# Mutating an antibody Fv against a bacterial Se/S carrier protein-like domain

The target is a bacterial Se/S carrier protein-like domain-containing protein, and the sequence used here may be just one domain of it. The site spans a helix, a loop and neighbouring strands, mixing exposed hydrophobic side chains with charged ones.

Target sequence: MTDNTAAGQFTYIFAGSVPLNIKIHSMLEAELDFVTLDPAPEWVTRDCAVVVKIKKRDLGRAKKILKNLNISNIEYFA

Starting Fv: VH: EVQLVESGGGLVQPGGSLRLSCAASGFTISNYSMHWVRQAPGKGLEWVASIRVHDDKIYYADSVKGRFTISADTSKNTAYLQMNSLRAEDTAVYYCARDSHLALAYWGQGTLVTVSS VL: DIQMTQSPSSLSASVGDRVTITCRASQRVDDYDLLAWYQQKPGKAPKLLIYSASSLASGVPSRFSGSRSGTDFTLTISSLQPEDFATYYCQQNRLFSSWTFGQGTKVEIK

HC and LC mark the antibody's heavy and light chains, each numbered sequentially. All structures and binding effects here come from computation rather than experiment.

At the start, CDR-H1 lies against target Glu29, Asp33 and Phe34, while CDR-H2 covers the strands around Asp38 and Lys53. CDR-H3 reaches the target helix at Ile22 and Ser26, and the LC rests on a largely nonpolar patch that includes target Val18, Leu37, Pro39, Ala49 and Val50. This Fv is the first running best.

1. The first candidate combines LC Y32I and LC F96A. Tyr32, in CDR-L1, rests on target Val18 and Ala49, and Phe96, in CDR-L3, covers target Leu37, Asp38, Pro39 and Val50. Predicted binding is far weaker, and the Fv cannot be placed reliably. Losing two rings probably strips away too much hydrophobic contact, though the two effects cannot be separated here.

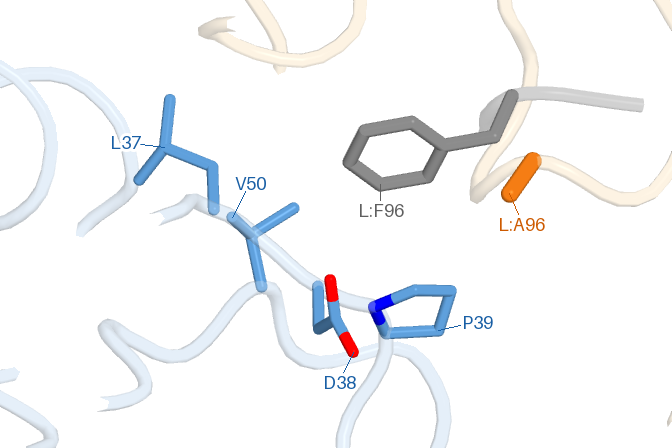
LC F96A is shown beside target Leu37, Asp38, Pro39 and Val50, with the old side chain gray, the new one orange and target residues blue. The close-ups each come from a single predicted structure, whose polar contacts are dashed; only those that persist from model to model count as bonds in the text.

2. Next come HC R52K and HC H101G. In CDR-H2, Arg52 forms a salt bridge with target Asp38 and touches Pro39; in CDR-H3, His101 leans on target Ile22 and hydrogen-bonds to Ser26. The pair is predicted to diminish binding, and no dependable pose emerges. Lysine keeps the charge but lacks arginine's forked hydrogen-bonding group, while glycine removes a side chain and loosens the loop. Either could be responsible.

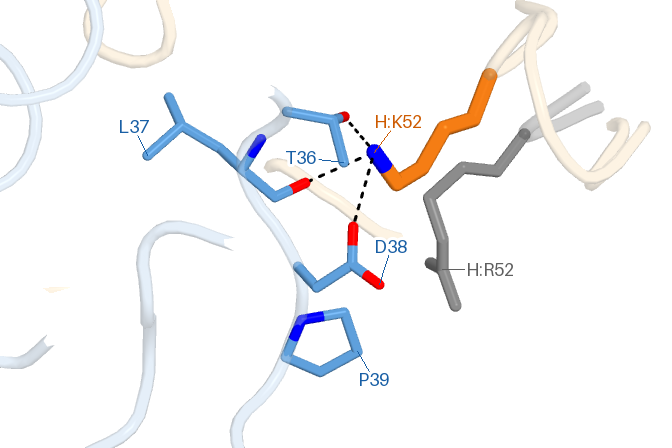
HC R52K is shown with target Thr36, Leu37, Asp38 and Pro39.

3. LC Y32R replaces the tyrosine on target Val18 and Ala49, and LC L95F replaces a CDR-L3 leucine that also meets Ala49. This candidate is a poorer predicted binder. LC Phe95 still reaches target Ala49 and LC Leu34 picks up Val18, but the arginine finds no lasting partner. A flexible, charged side chain may suit this nonpolar patch badly, although L95F could share the blame.

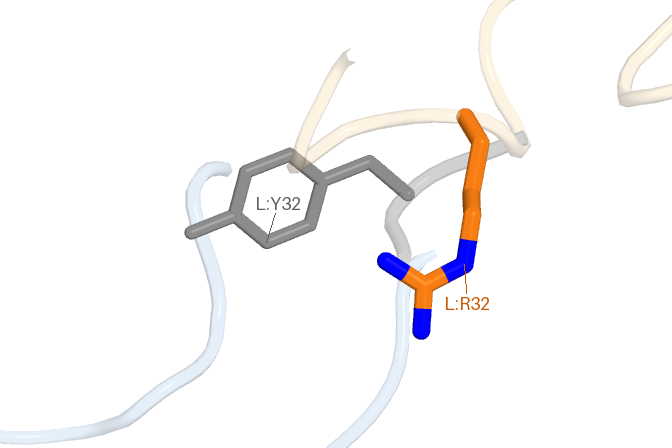
LC Y32R is shown with the old binder laid onto the new pose and no target residue near enough to draw.

4. This candidate carries HC N31G and HC H54R. Asn31, in CDR-H1, hydrogen-bonds to the backbone of target Asp33 and touches Phe34. His54, in CDR-H2, sits against target Phe34, Thr36 and Lys53 and hydrogen-bonds to Asp38. Predicted binding is much weaker, with no credible pose. Glycine cannot make the side-chain hydrogen bond, and arginine may be too long or too positive beside target Lys53.

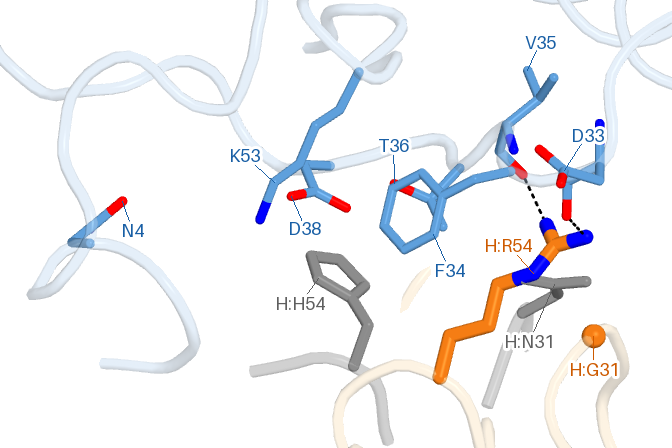
HC H54R and N31G are shown with target residues including Asp33, Phe34, Thr36, Asp38 and Lys53.

5. LC F96T alone replaces the ring lying across target Leu37, Asp38, Pro39 and Val50. It is predicted to diminish binding, and the placement of the Fv becomes uncertain. A short, partly polar threonine presumably cannot span the surface that phenylalanine covers, which fits the earlier alanine candidate too.

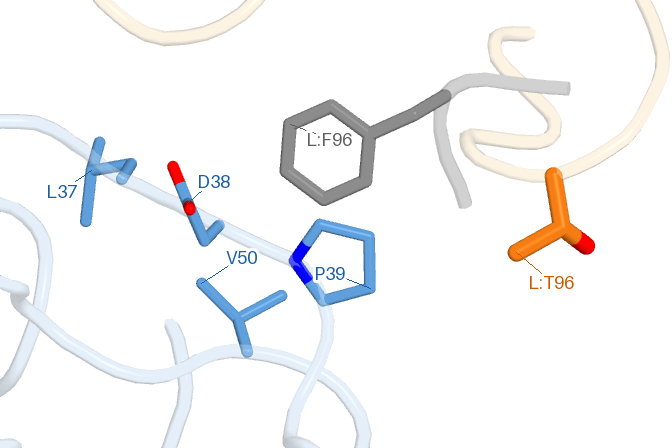
LC F96T is laid onto the earlier pose beside target Leu37, Asp38, Pro39 and Val50.

6. LC Y32D puts aspartate where tyrosine meets target Val18 and Ala49. The result is a far poorer predicted binder, without a trustworthy pose. The likely cost is twofold: the ring is gone, and a carboxylate is expensive to strip of water beside nonpolar residues.

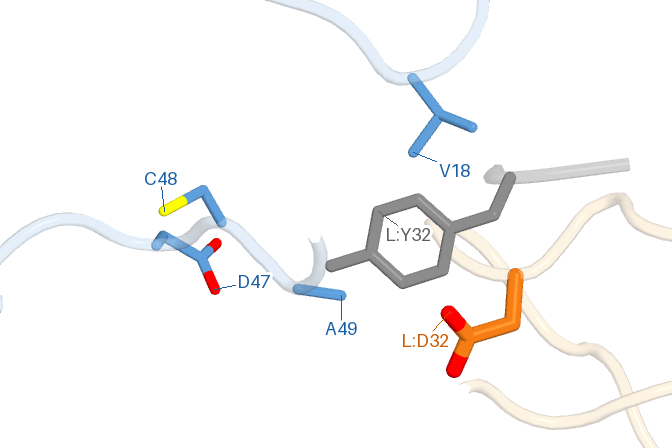
LC Y32D is laid onto the earlier pose beside target Val18, Asp47, Cys48 and Ala49.

7. HC D55Y changes a CDR-H2 aspartate that sits close to another negative charge, target Asp38. Predicted binding is far weaker, and no reliable complex emerges. Relieving repulsion would ordinarily help, so the contacts do not explain this. Tyrosine may be too bulky here, or aspartate may help shape the loop.

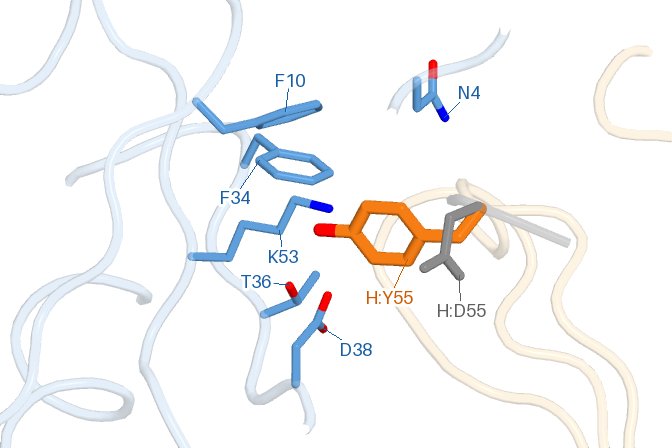
HC D55Y is laid onto the earlier pose near target residues including Phe34, Thr36, Asp38 and Lys53.

8. LC Y32N swaps the tyrosine on target Val18 and Ala49 for a small neutral amide. Predicted binding is weaker, and the pose is again uncertain. The loss is smaller than with aspartate, which suggests that removing the ring costs something and that a negative charge adds to it.

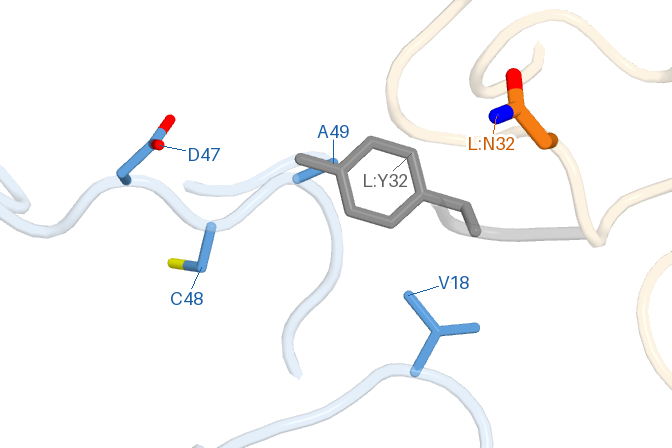
LC Y32N is laid onto the earlier pose beside target Val18, Asp47, Cys48 and Ala49.

9. HC A105G removes a methyl group from a CDR-H3 residue with no lasting hold on the target. The mutation is predicted to boost binding, and this candidate becomes the running best. Glycine makes no consistent contact either, so the effect is probably indirect; extra backbone freedom may let the loop settle more comfortably.

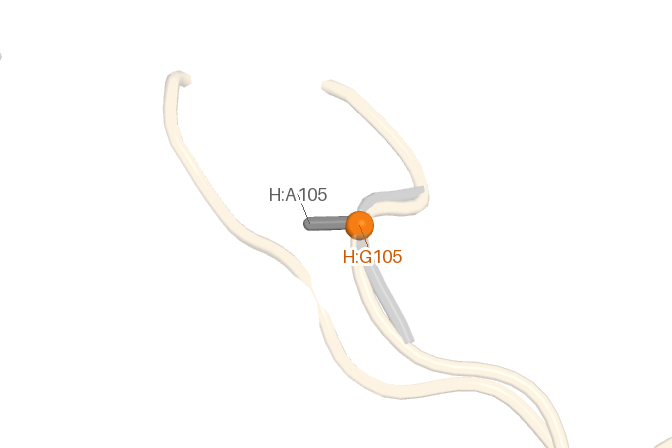
HC A105G is shown with the old binder laid onto the new pose and no target residue near enough to draw.

10. With HC Gly105 carried forward, LC Y51I alters a framework tyrosine that only grazes target Ser26. This is a poorer predicted binder, and the isoleucine has no regular contact with the target. So faint a contact hardly explains the loss; the ring may also support the neighbouring loops.

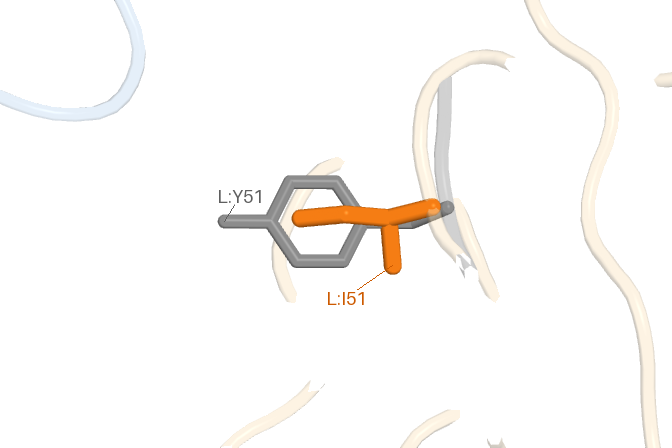
LC Y51I is shown with the old binder laid onto the new pose and no target residue within drawing range.

11. HC I29F is paired with LC D31A. Ile29, in CDR-H1, has no stable target contact, and Asp31, in CDR-L1, just brushes target Pro19. Predicted binding is stronger, so both mutations join the running best. Neither new residue engages the target consistently. Phenylalanine might brace CDR-H1 from within, or alanine might help by removing a charge near the nonpolar patch, but neither can be credited alone.

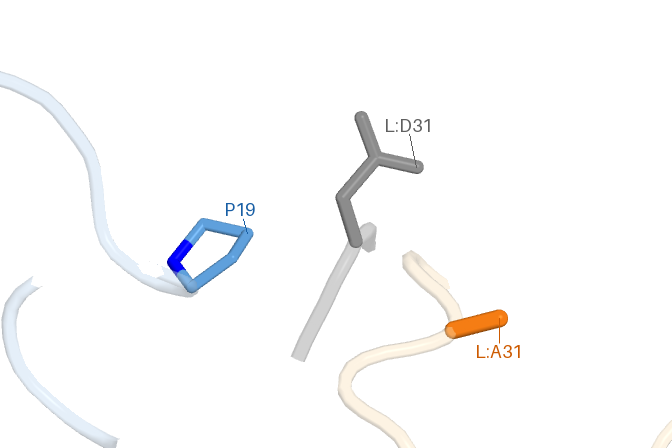
LC D31A is shown beside target Pro19.

12. This candidate combines HC H101T and LC Y32I. In the updated running best, HC His101 makes a backbone hydrogen bond to target Glu29, and LC Tyr32 lies on target Val18 and Ile22. Predicted binding is far weaker, and the Fv shifts. HC Thr101 meets target Ile22, while LC Ile32 only skims Val18. HC Tyr32 gains packing and a hydrogen bond with target Glu29, and HC His54 gains contact with Thr36. However, HC His54 loses its hydrogen bond to target Lys53, and HC Arg52 moves away from that lysine and loses its bond to the Leu37 backbone. Together the mutations seem to unseat CDR-H2, and the new contacts do not compensate.

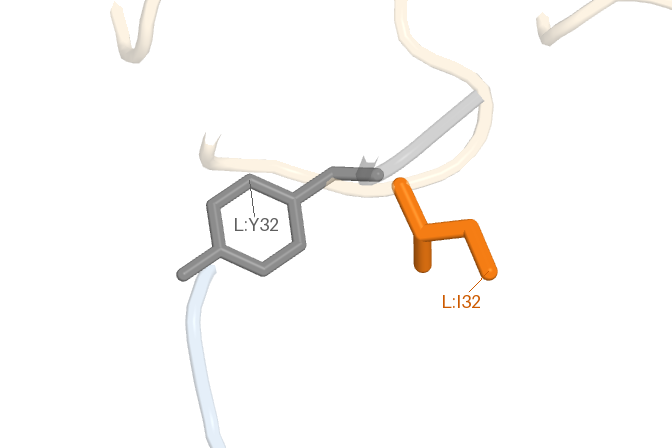
LC Y32I is shown with the old binder laid onto the new pose and no target residue near enough to draw.

13. LC N93H changes a CDR-L3 asparagine that has no settled contact with the target. Predicted binding is essentially unchanged, and the mutation is not kept. Histidine finds no partner either, which probably explains the indifference.

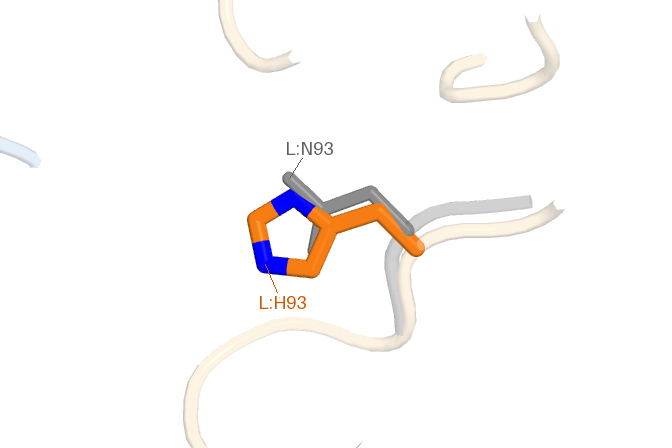
LC N93H is shown with no target residue close enough to draw.

14. HC D55E lengthens the acid near target Asp38, and HC L102E replaces a CDR-H3 leucine resting on target His25 and Leu37. Together they are predicted to diminish binding. HC Glu55 remains near target Asp38, while HC Glu102 keeps both of leucine's contacts and adds a hydrogen bond to His25. HC His101 gains contact with target Ser26, LC Tyr32 loses Ile22, and HC Arg52 moves away from Lys53. Partly burying a carboxylate may cost more than the new bond repays, though the longer acid at HC 55 could also contribute.

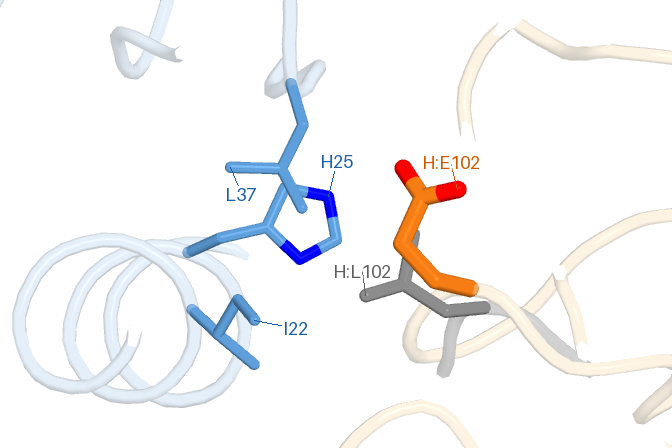
HC L102E is shown with target Ile22, His25 and Leu37.

15. HC N31L replaces the asparagine that hydrogen-bonds to the target Asp33 backbone and touches Phe34. The candidate is a much poorer predicted binder. Leucine lies against both target residues but cannot make the hydrogen bond. Since it is roughly asparagine's size, that bond is probably what matters, consistent with the earlier candidate carrying glycine here.

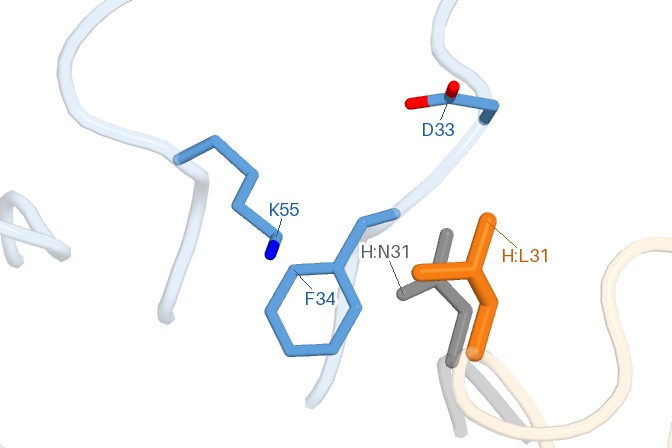
HC N31L is shown with target Asp33, Phe34 and Lys55.

16. LC Y32F removes the hydroxyl from the ring on target Val18 and Ile22. Predicted binding is about the same, and tyrosine stays. The phenylalanine has no persistent target contact, so direct packing does not explain the tolerance. Set beside the nonaromatic replacements, it suggests that the ring matters, perhaps partly by shaping CDR-L1.

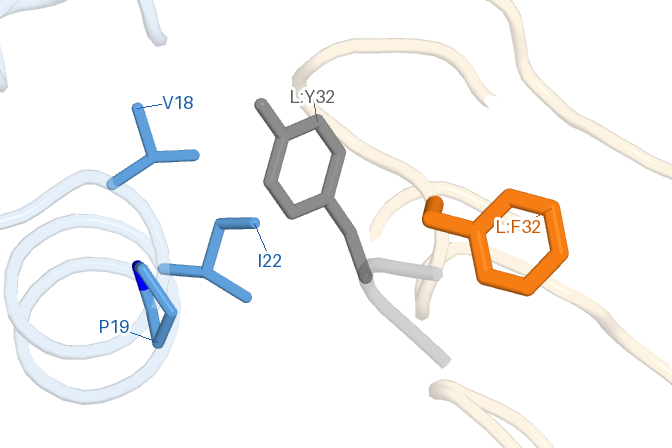
LC Y32F is shown with target Val18, Pro19 and Ile22.

17. HC Y32F makes the same chemical change in CDR-H1, where the tyrosine now only lightly touches target Asp33. Predicted binding holds level, and the running best is unchanged. Phenylalanine keeps that glancing contact. The starting hydrogen bond to target Glu29 is already absent from the running best, so the hydroxyl probably has little to do.

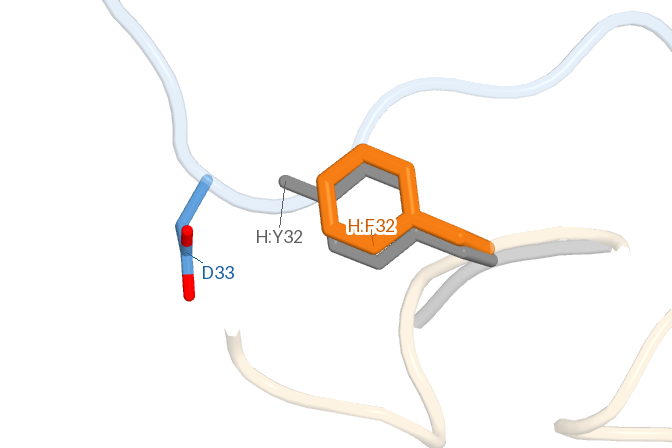
HC Y32F is shown beside target Asp33.

18. HC D55L puts a nonpolar side chain in place of the aspartate near target Asp38. It is predicted to diminish binding sharply, leaving no convincing pose. Since leucine and tyrosine both do badly, the sheer bulk of a ring is unlikely to be the whole story. A small polar residue may be needed to hold the CDR-H2 turn, though the contacts cannot confirm this.

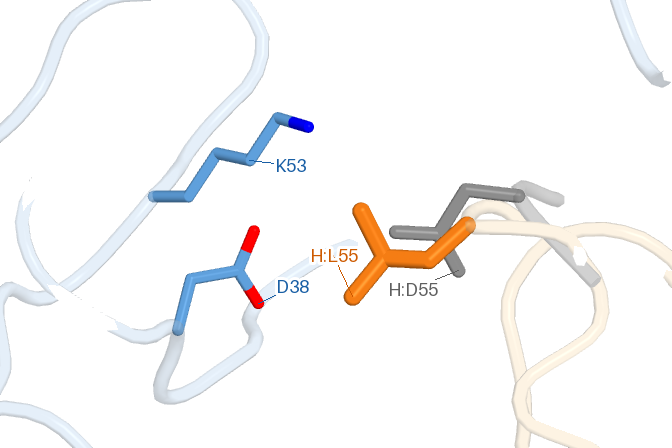
HC D55L is shown with target Asp38 and Lys53.

The best design overall is candidate 11, carrying HC I29F, HC A105G and LC D31A. It is a far better predicted binder than the starting Fv, and its interface is modelled with moderate confidence.

Final Fv: VH: EVQLVESGGGLVQPGGSLRLSCAASGFTFSNYSMHWVRQAPGKGLEWVASIRVHDDKIYYADSVKGRFTISADTSKNTAYLQMNSLRAEDTAVYYCARDSHLALGYWGQGTLVTVSS VL: DIQMTQSPSSLSASVGDRVTITCRASQRVDAYDLLAWYQQKPGKAPKLLIYSASSLASGVPSRFSGSRSGTDFTLTISSLQPEDFATYYCQQNRLFSSWTFGQGTKVEIK

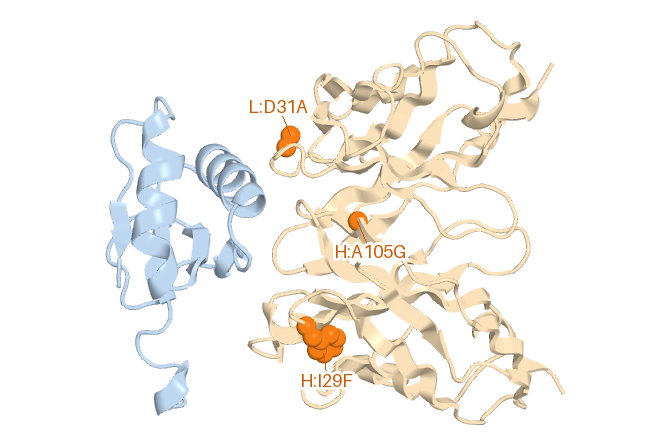
The whole final complex is shown with the target pale blue, the binder pale orange and the side chains that differ from the start as orange spheres.

Against this target, the predictions favor a polar HC surface beside a hydrophobic cluster. On the polar side, they favor an amide at HC 31 to hydrogen-bond with the target Asp33 backbone, and aspartate at HC 55 despite the nearby negative charge. They also support keeping HC Arg52 for target Asp38 and the Leu37 backbone, HC His54 for Phe34 and Lys53, and HC His101 for Glu29, although the evidence for these three comes from paired mutations.

On the hydrophobic side, they favor phenylalanine at LC 96 over target Leu37, Pro39 and Val50, and an aromatic ring at LC 32 near Val18 and Ile22. Leucines complete the modelled cluster: HC Leu102 on target His25 and Leu37, LC Leu34 on Ile22, and LC Leu95 on Leu37.

The predictions argue against small or charged replacements for those LC rings, isoleucine at LC 51, and hydrophobic residues at HC 31 or 55. The predicted gains come from leaving the main contact residues in place and adjusting nearby loop positions that scarcely meet the target.